The starting design was a nanobody modelled against a DUF3850 domain-containing protein from an unclassified Caudoviricetes virus.

Target sequence: MLTLNIKEKYLLPILDGDKTFEIREKRDRNFHVGQYICLKHTASEVVNHKNVIINTMLIIKIKYITNYAQKPDYVVFSFDKVGDVMTELEEIKHD

Starting nanobody: QVQLVESGGGLVQAGGSLRLSCAASGFTLRLYSTYWYRQAPGKEREWVAAIEAIGGSTRYADSVKGRFTISRDNAKNTVYLQMNSLKPEDTAVYYCNVQLLRFGKPPEDYWGQGTQVTVSA

Folding the sequences together gives this model.
């Protein structure tokens, strides 16, 4: 499953339901209708003297995709949200 | 230190209201999903309500839906449980919980000490 990083600022309107699309540079990735994508927000903080990475993830399913009137190599796709937001903890080795 | 501290419990008559607070220190509540559980004497601990990380979507157990409201104040690093239309069967110790799912490891949980809610007939 393809994972795309997303900043909190852009994730919040998706969670609100106001934003149902993404604009992305394709690069070497292939986007298609019916594709499941993980949108991942990553934050870090120190908890109990350990550096902790917190991933907040939302699965989406692409409904429609176009590159009309976009810069070269850019696409716009719409999506449905699949399920609820998930949070996962990663611990980084401490010194 | 990481700590969750519940407050706002007490004795209230049926039909009354209470607001519970869960103040967190040592970590940022907005980054995690937060839960309220309750445990009545002689019963297993049961889930009551949840508020998700970041966007703050809420979920409730059927037994409290429409009567209880979970919310989060990110500036105060505090989660609340507004309990309305209280019934004697809501009598329990209420616990605040933050659950950390860890890939390839046992889940890590943080719990508060609990706050007693007693609803008299």
């Amino acid at each position: 499953m393809l994972t795309l990083n997303i900043k909190e600022k852009y994730l919040l309107p998706i969670l609100d339901g106001d934003k149902t699309f993404e604009i992305r540079e394709k690069r070497d990735r292939n986007f298609h209708v019916g594709q499941y994508i993980c949108l991942k927000h990553t934050a870090s903080e120190v908890v109990n003297h350990k550096n902790v990475i917190i991933n907040t993830m939302l699965i989406i399913k692409i409904k429609y995709i176009t590159n009309y009137a976009q810069k070269p190599d850019y696409v716009v796709f719409s999506f449905d949200k699949v399920g609820d937001v998930m949070t996962e903890l990663e611990e980084i080795k401490h010194d | 230190q990481v700590q969750l501290v519940e407050s706002g419990g007490g004795l209230v008559q049926a039909g009354g209201s209470l607001r519970l607070s869960c103040a967190a220190s040592g970590f940022t509540l907005r980054l995690y999903s937060t839960y309220w559980y309750r445990q009545a004497p002689g019963k297993e601990r049961e889930w009551v309500a949840a508020i998700e990380a970041i966007g703050g979507s809420t979920r409730y157990a059927d037994s409290v839906k429409g009567r209880f409201t979970i919310s989060r104040d990110n500036a105060k690093n505090t989660v609340y449980l507004q309990m309305n239309s209280l019934k004697p069967e809501d009598t329990a110790v209420y616990y605040c919980n933050v659950q950390l799912l860890r890939f390839g490891k046992p889940p890590e949980d943080y719990w508060g000490q609990g706050t007693q809610v007693t609803v008299s007939a």

Residues are numbered sequentially along each chain, not by an antibody scheme. All structures and binding outcomes here are computational predictions, and none came from an assay.

In CDR1, the binder's T28 and Y32 hydrogen-bonded to target E45, R30 formed a salt bridge with target E8, and L31 lay against target A43, E45 and I54. In CDR2, the binder's I54 rested on the target's helical residues E8, L12 and L15 and on T56. CDR3 ran alongside target E88 and L89, with a backbone hydrogen bond from L101 to L89. The binder's E52 and E108 sat near like charges, target D84 and E91 respectively.

The first design changed L to D at position 31 and E to M at position 52, and predicted binding was much weaker. No reliable pose emerged. Aspartate at 31 would replace a nonpolar contact with a negative charge beside target E45, a plausible cost, although the methionine's share could not be separated.

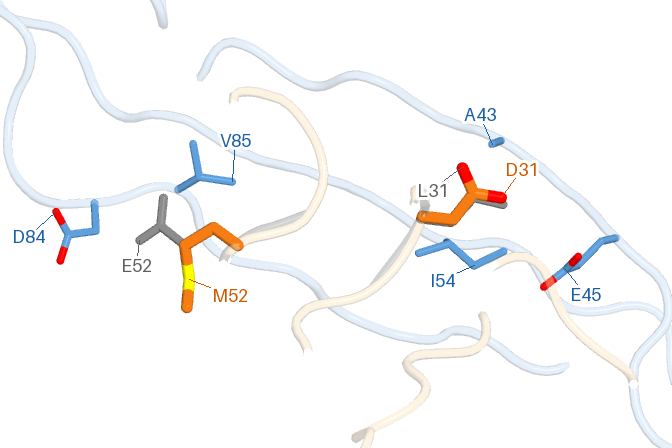
L to D at 31 and E to M at 52, overlaid on the earlier pose near target A43, E45, I54, D84 and V85, with old side chains gray, new ones orange and target residues blue. Only one of the repeated predictions is pictured each time, with dashes for its possible hydrogen bonds; the text follows the consensus of the predictions, so the two can differ.

With G to T at position 55, the binder was predicted to fall far short of the best design so far. This CDR2 glycine had only grazed target L12 and L15, and the variant could not be placed with confidence. A branched side chain may have crowded the helix or strained the loop.

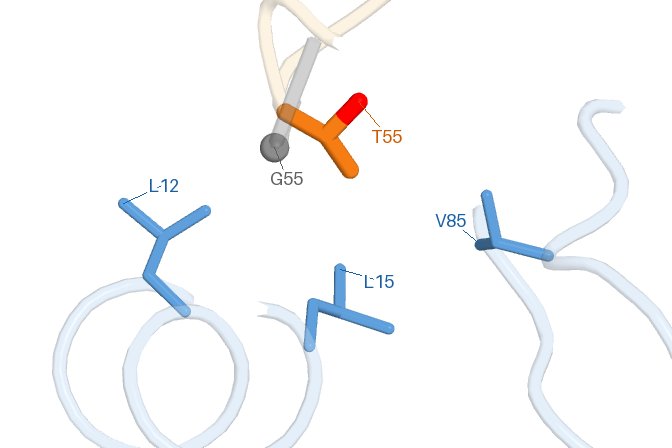
G to T at 55, with target L12, L15 and V85.

For the design with T to Y at position 28, the modelled interface bound far worse. Threonine had hydrogen-bonded to target E45 through both backbone and side chain, whereas tyrosine yielded no dependable pose. Its hydroxyl sits at the end of a long ring and probably could not reproduce that close arrangement.

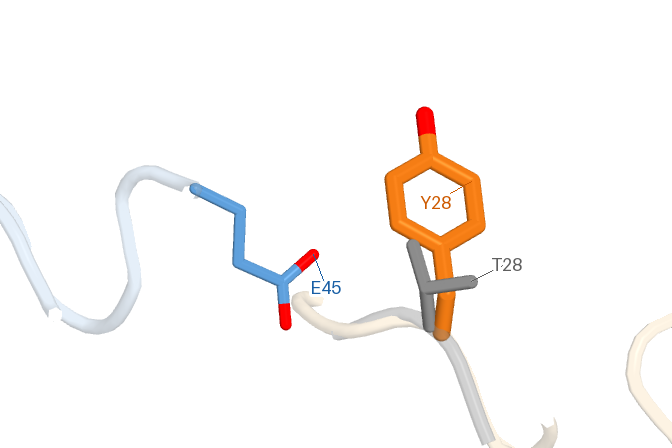
T to Y at 28, overlaid on the earlier pose beside target E45.

Predicted binding after R to N at position 30 and G to F at position 55 was much weaker. The model found no convincing pose. Neutral asparagine could not keep the salt bridge to target E8, and phenylalanine added bulk beside target L12 and L15. Either change could have been responsible.

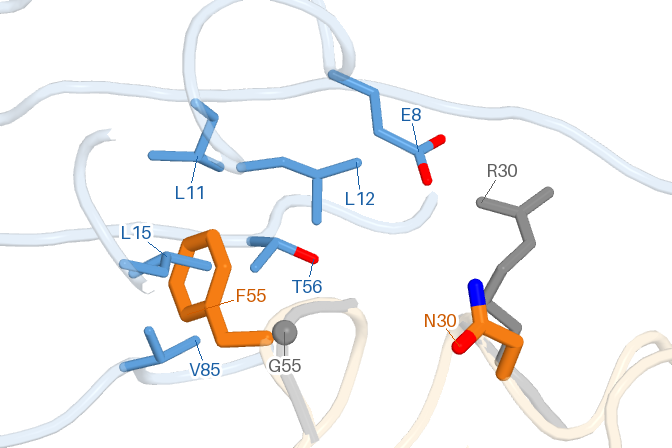
R to N at 30 and G to F at 55, overlaid on the earlier pose near target E8, L12, L15 and T56.

Carrying G to F at position 26, the binder was expected to outbind the best design so far. The CDR1 glycine had merely brushed target V46 and V47. Phenylalanine packed against H49 in a target loop, and its backbone hydrogen-bonded to that of N48, suggesting that it anchored this edge of the interface. The binder's L31 and Y32 also gained contacts with target T87, though Y32 lost its bond to E45. The change was carried forward.

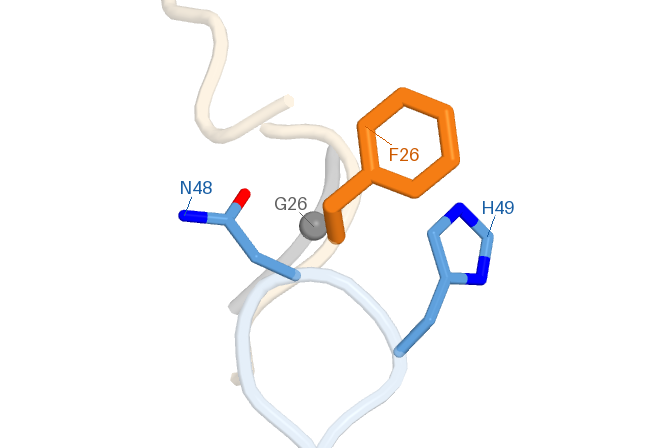
G to F at 26, with the old binder overlaid on the new pose beside target N48 and H49.

With F to Y at position 103, the computed interface bound about as well as that of the best design so far. Both CDR3 rings lay against target E88 and E90. The tyrosine variant added a backbone hydrogen bond to target L89, but this brought no clear benefit, and phenylalanine stayed.

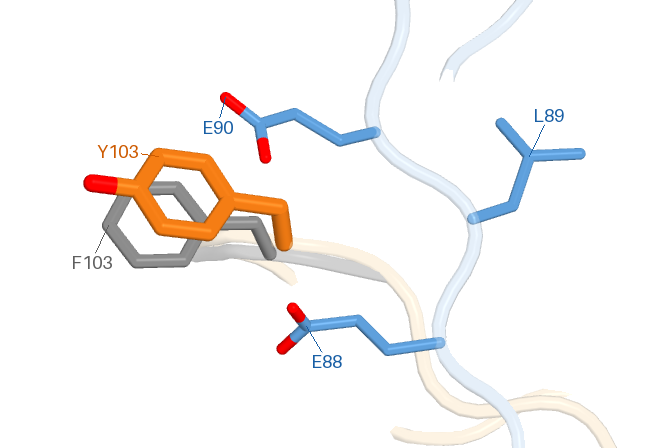
F to Y at 103, with target E88, L89 and E90.

Binding after I to L at position 54 and G to A at position 55 was predicted to be stronger. Leucine kept the contacts with target L15 and T56 while giving up those with E8 and L12, and alanine now packed against L15. The binder's S57 gained a hydrogen bond to the backbone of L15, and its K105 a salt bridge to target E91. A methyl group apparently fitted where threonine had not, though neither change could be credited alone. Both were kept.

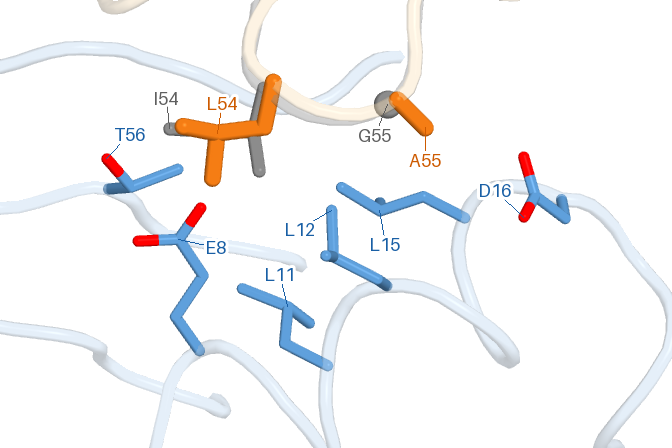
I to L at 54 and G to A at 55, with target E8, L12, L15 and T56.

With F to L at position 103, the binder was expected to track the best design so far closely. Leucine preserved the packing against target E88 and E90 and the backbone bond to L89, which phenylalanine by then also made. An aromatic ring seemed unnecessary here, but the change was not adopted.

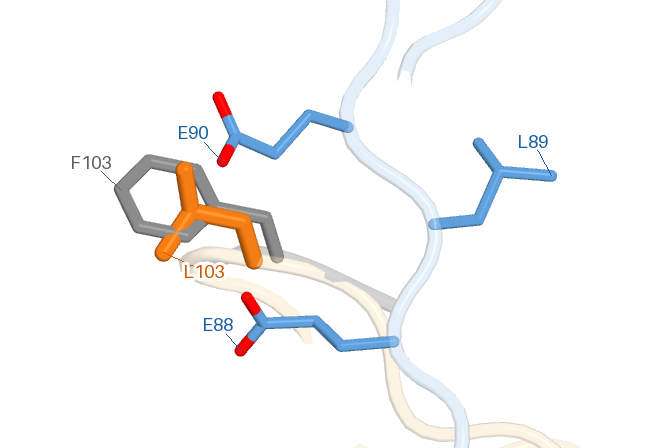
F to L at 103, with target E88, L89 and E90.

For the design with R to T at position 30, the predicted interface bound worse. Arginine had paired with target E8, while the short, uncharged threonine made no lasting contact. The bridge from binder K105 to target E91 also disappeared. Arginine's reach and positive charge probably mattered, so it was retained.

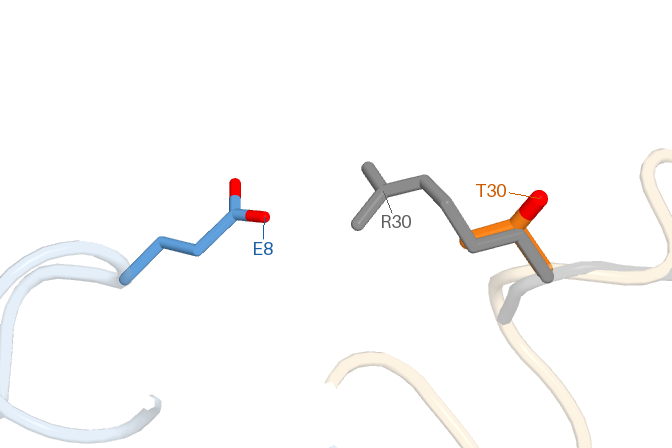
R to T at 30, with target E8.

Modelled binding after Y to H at position 32 and A to H at position 55 was far weaker. The tyrosine had rested on target T87 and the alanine on target L15, and no trustworthy pose remained without them. Histidine may have been too large at 55, as threonine seemed to be, but the smaller, more polar ring at 32 could also have contributed.

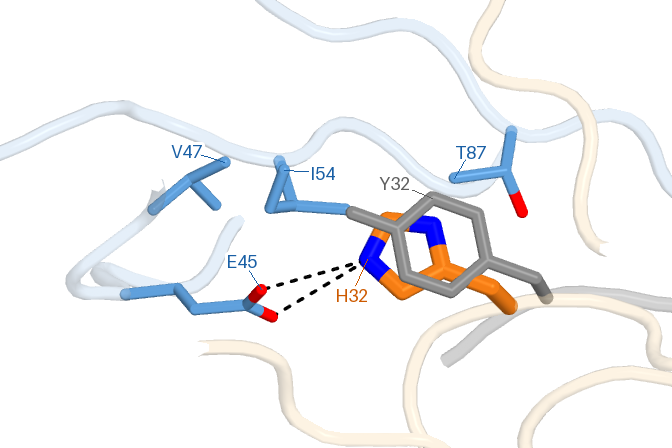
Y to H at 32, with target E45, V47, I54 and T87.

Given F to I at position 27 and S to G at position 33, the binder was predicted to underperform the best design so far by a wide margin. The phenylalanine had packed against target V47 and the serine had skimmed V85; neither replacement held a contact. The binder's F26 also lost its backbone bond to target N48, and L31 its contact with target I54. Removing a ring and adding a flexible glycine may have loosened CDR1 as a whole.

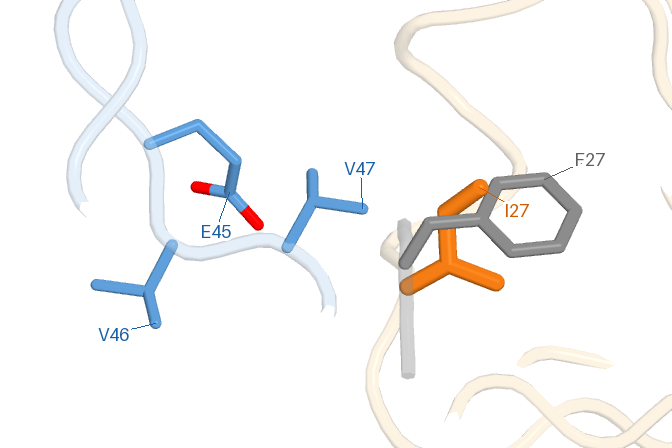
F to I at 27, with target E45, V46 and V47.

For the design with E to L at position 52 and L to F at position 100, the computed interface bound better. Glutamate had placed a negative charge near target D84, whereas leucine packed against that residue without repulsion. In CDR3, the larger phenylalanine kept the contact with target L89 and also reached V47. The binder's Y32 joined it on L89, although L101 lost contacts with target M86 and T87, and K105 its salt bridge. Charge relief and added nonpolar packing could each explain the gain, and both changes were carried forward.

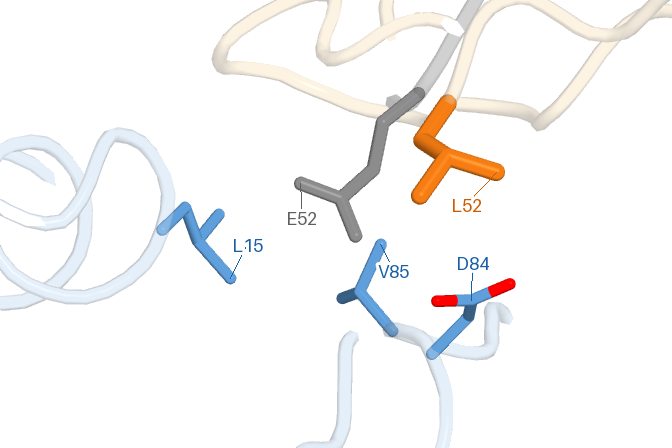
E to L at 52, with target L15, D84 and V85.

Predicted binding after R to P at position 102 and F to L at position 103 was about the same. Both original residues had been only lightly engaged with the target. Proline grazed target L89, while leucine packed against E88 and E90 and made a backbone bond to L89. The binder's K105 regained its bridge to target E91, but L101 lost contact with E88. These exchanges brought no net advantage, and neither change was kept.

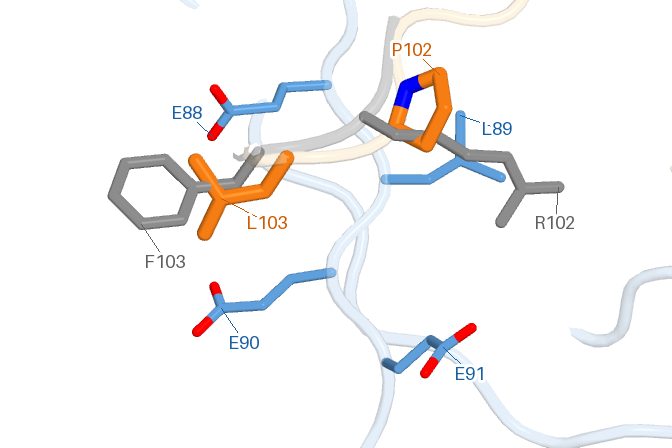
R to P at 102 and F to L at 103, with target E88, L89, E90 and E91.

With F to W at position 103, the binder was expected to stay level with the best design so far. Phenylalanine had lightly touched target E88 and L89, and tryptophan only brushed E88, while the binder's R102 settled against L89. The larger ring apparently found no pocket to fill and was not adopted.

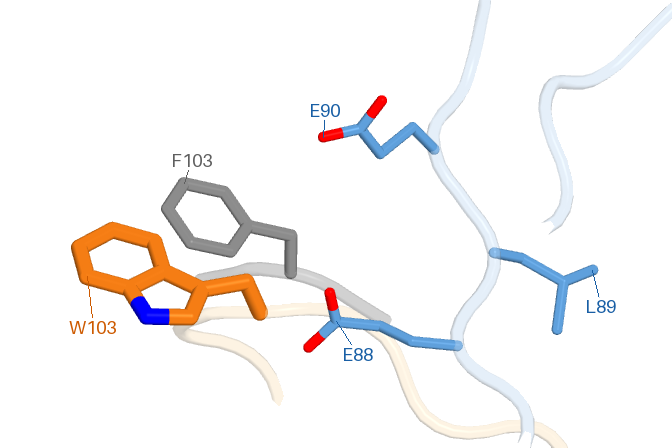
F to W at 103, with target E88, L89 and E90.

For the design with L to E at position 31 and L to Y at position 52, the modelled interface bound far worse. L31 had packed against target E45 and made a backbone hydrogen bond to T87, while L52 had rested on target D84. Neither new residue kept a stable contact, and binder S57 lost its bond to target L15. Like aspartate, glutamate at 31 may have been repelled by E45, though tyrosine's bulk at 52 was another possible cause.

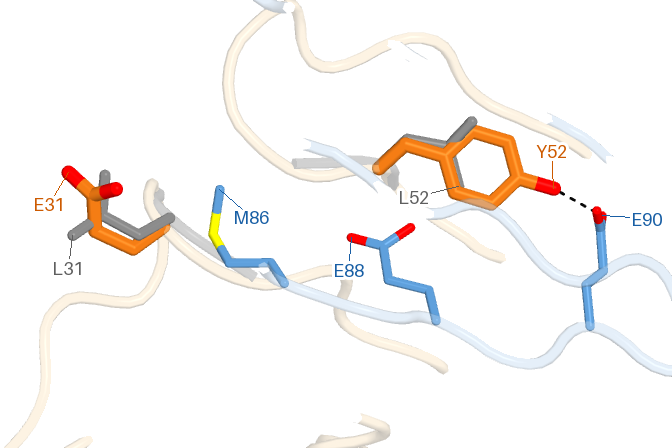
L to E at 31 and L to Y at 52, with the old binder overlaid on the new pose near target M86, E88 and E90.

Binding after T to H at position 28 and L to N at position 52 was predicted to be much weaker. The binder shifted, and histidine hydrogen-bonded to target E8 instead of E45, while asparagine lost the contact with D84. The binder's F26 left target N48 and H49. New contacts, including a salt bridge from binder R30 to target D16, did not compensate. As with tyrosine, a ring at 28 may have disrupted the hold on E45, although the change at 52 was not tested alone.

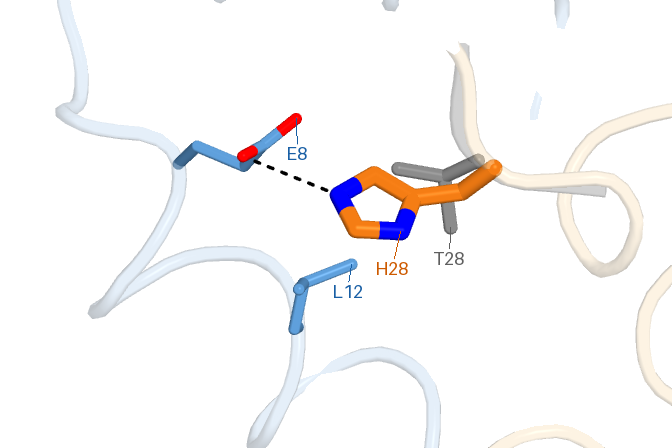
T to H at 28, with the old binder overlaid on the new pose near target E8 and L12.

The best design overall carried G to F at position 26, E to L at 52, I to L at 54, G to A at 55 and L to F at 100. It had a confidently modelled interface and was predicted to bind far better than the start.

Final nanobody: QVQLVESGGGLVQAGGSLRLSCAASFFTLRLYSTYWYRQAPGKEREWVAAILALAGSTRYADSVKGRFTISRDNAKNTVYLQMNSLKPEDTAVYYCNVQFLRFGKPPEDYWGQGTQVTVSA

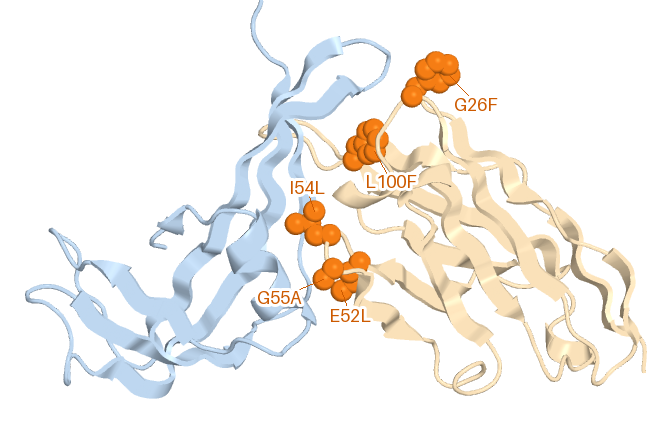
The final complex, with the target pale blue, the binder pale orange and the side chains that differ from the start shown as orange spheres.

For this target, the predictions favored a CDR1 with phenylalanine at 26 against target N48 and H49, a small hydrogen-bonding threonine at 28 for E45, and a long, positive arginine at 30 for E8. The binder's F27, L31 and Y32 supplied packing around target V47, E45 and T87, though they were only ever replaced alongside other changes.

In CDR2, the favored combination was leucine at 54 and a small alanine at 55 against target L15, with uncharged leucine at 52 beside D84, which the binder's R59 met with a salt bridge. In CDR3, phenylalanine at 100 spanned target V47 and L89, and L101 paired with the backbone of L89, while position 103 accepted F, Y, L or W about equally. The predictions argued against rings at 28, side chains larger than alanine at 55 and loss of the charge at 30, and, less certainly, against acidic residues at 31 or 52 facing this negatively charged surface.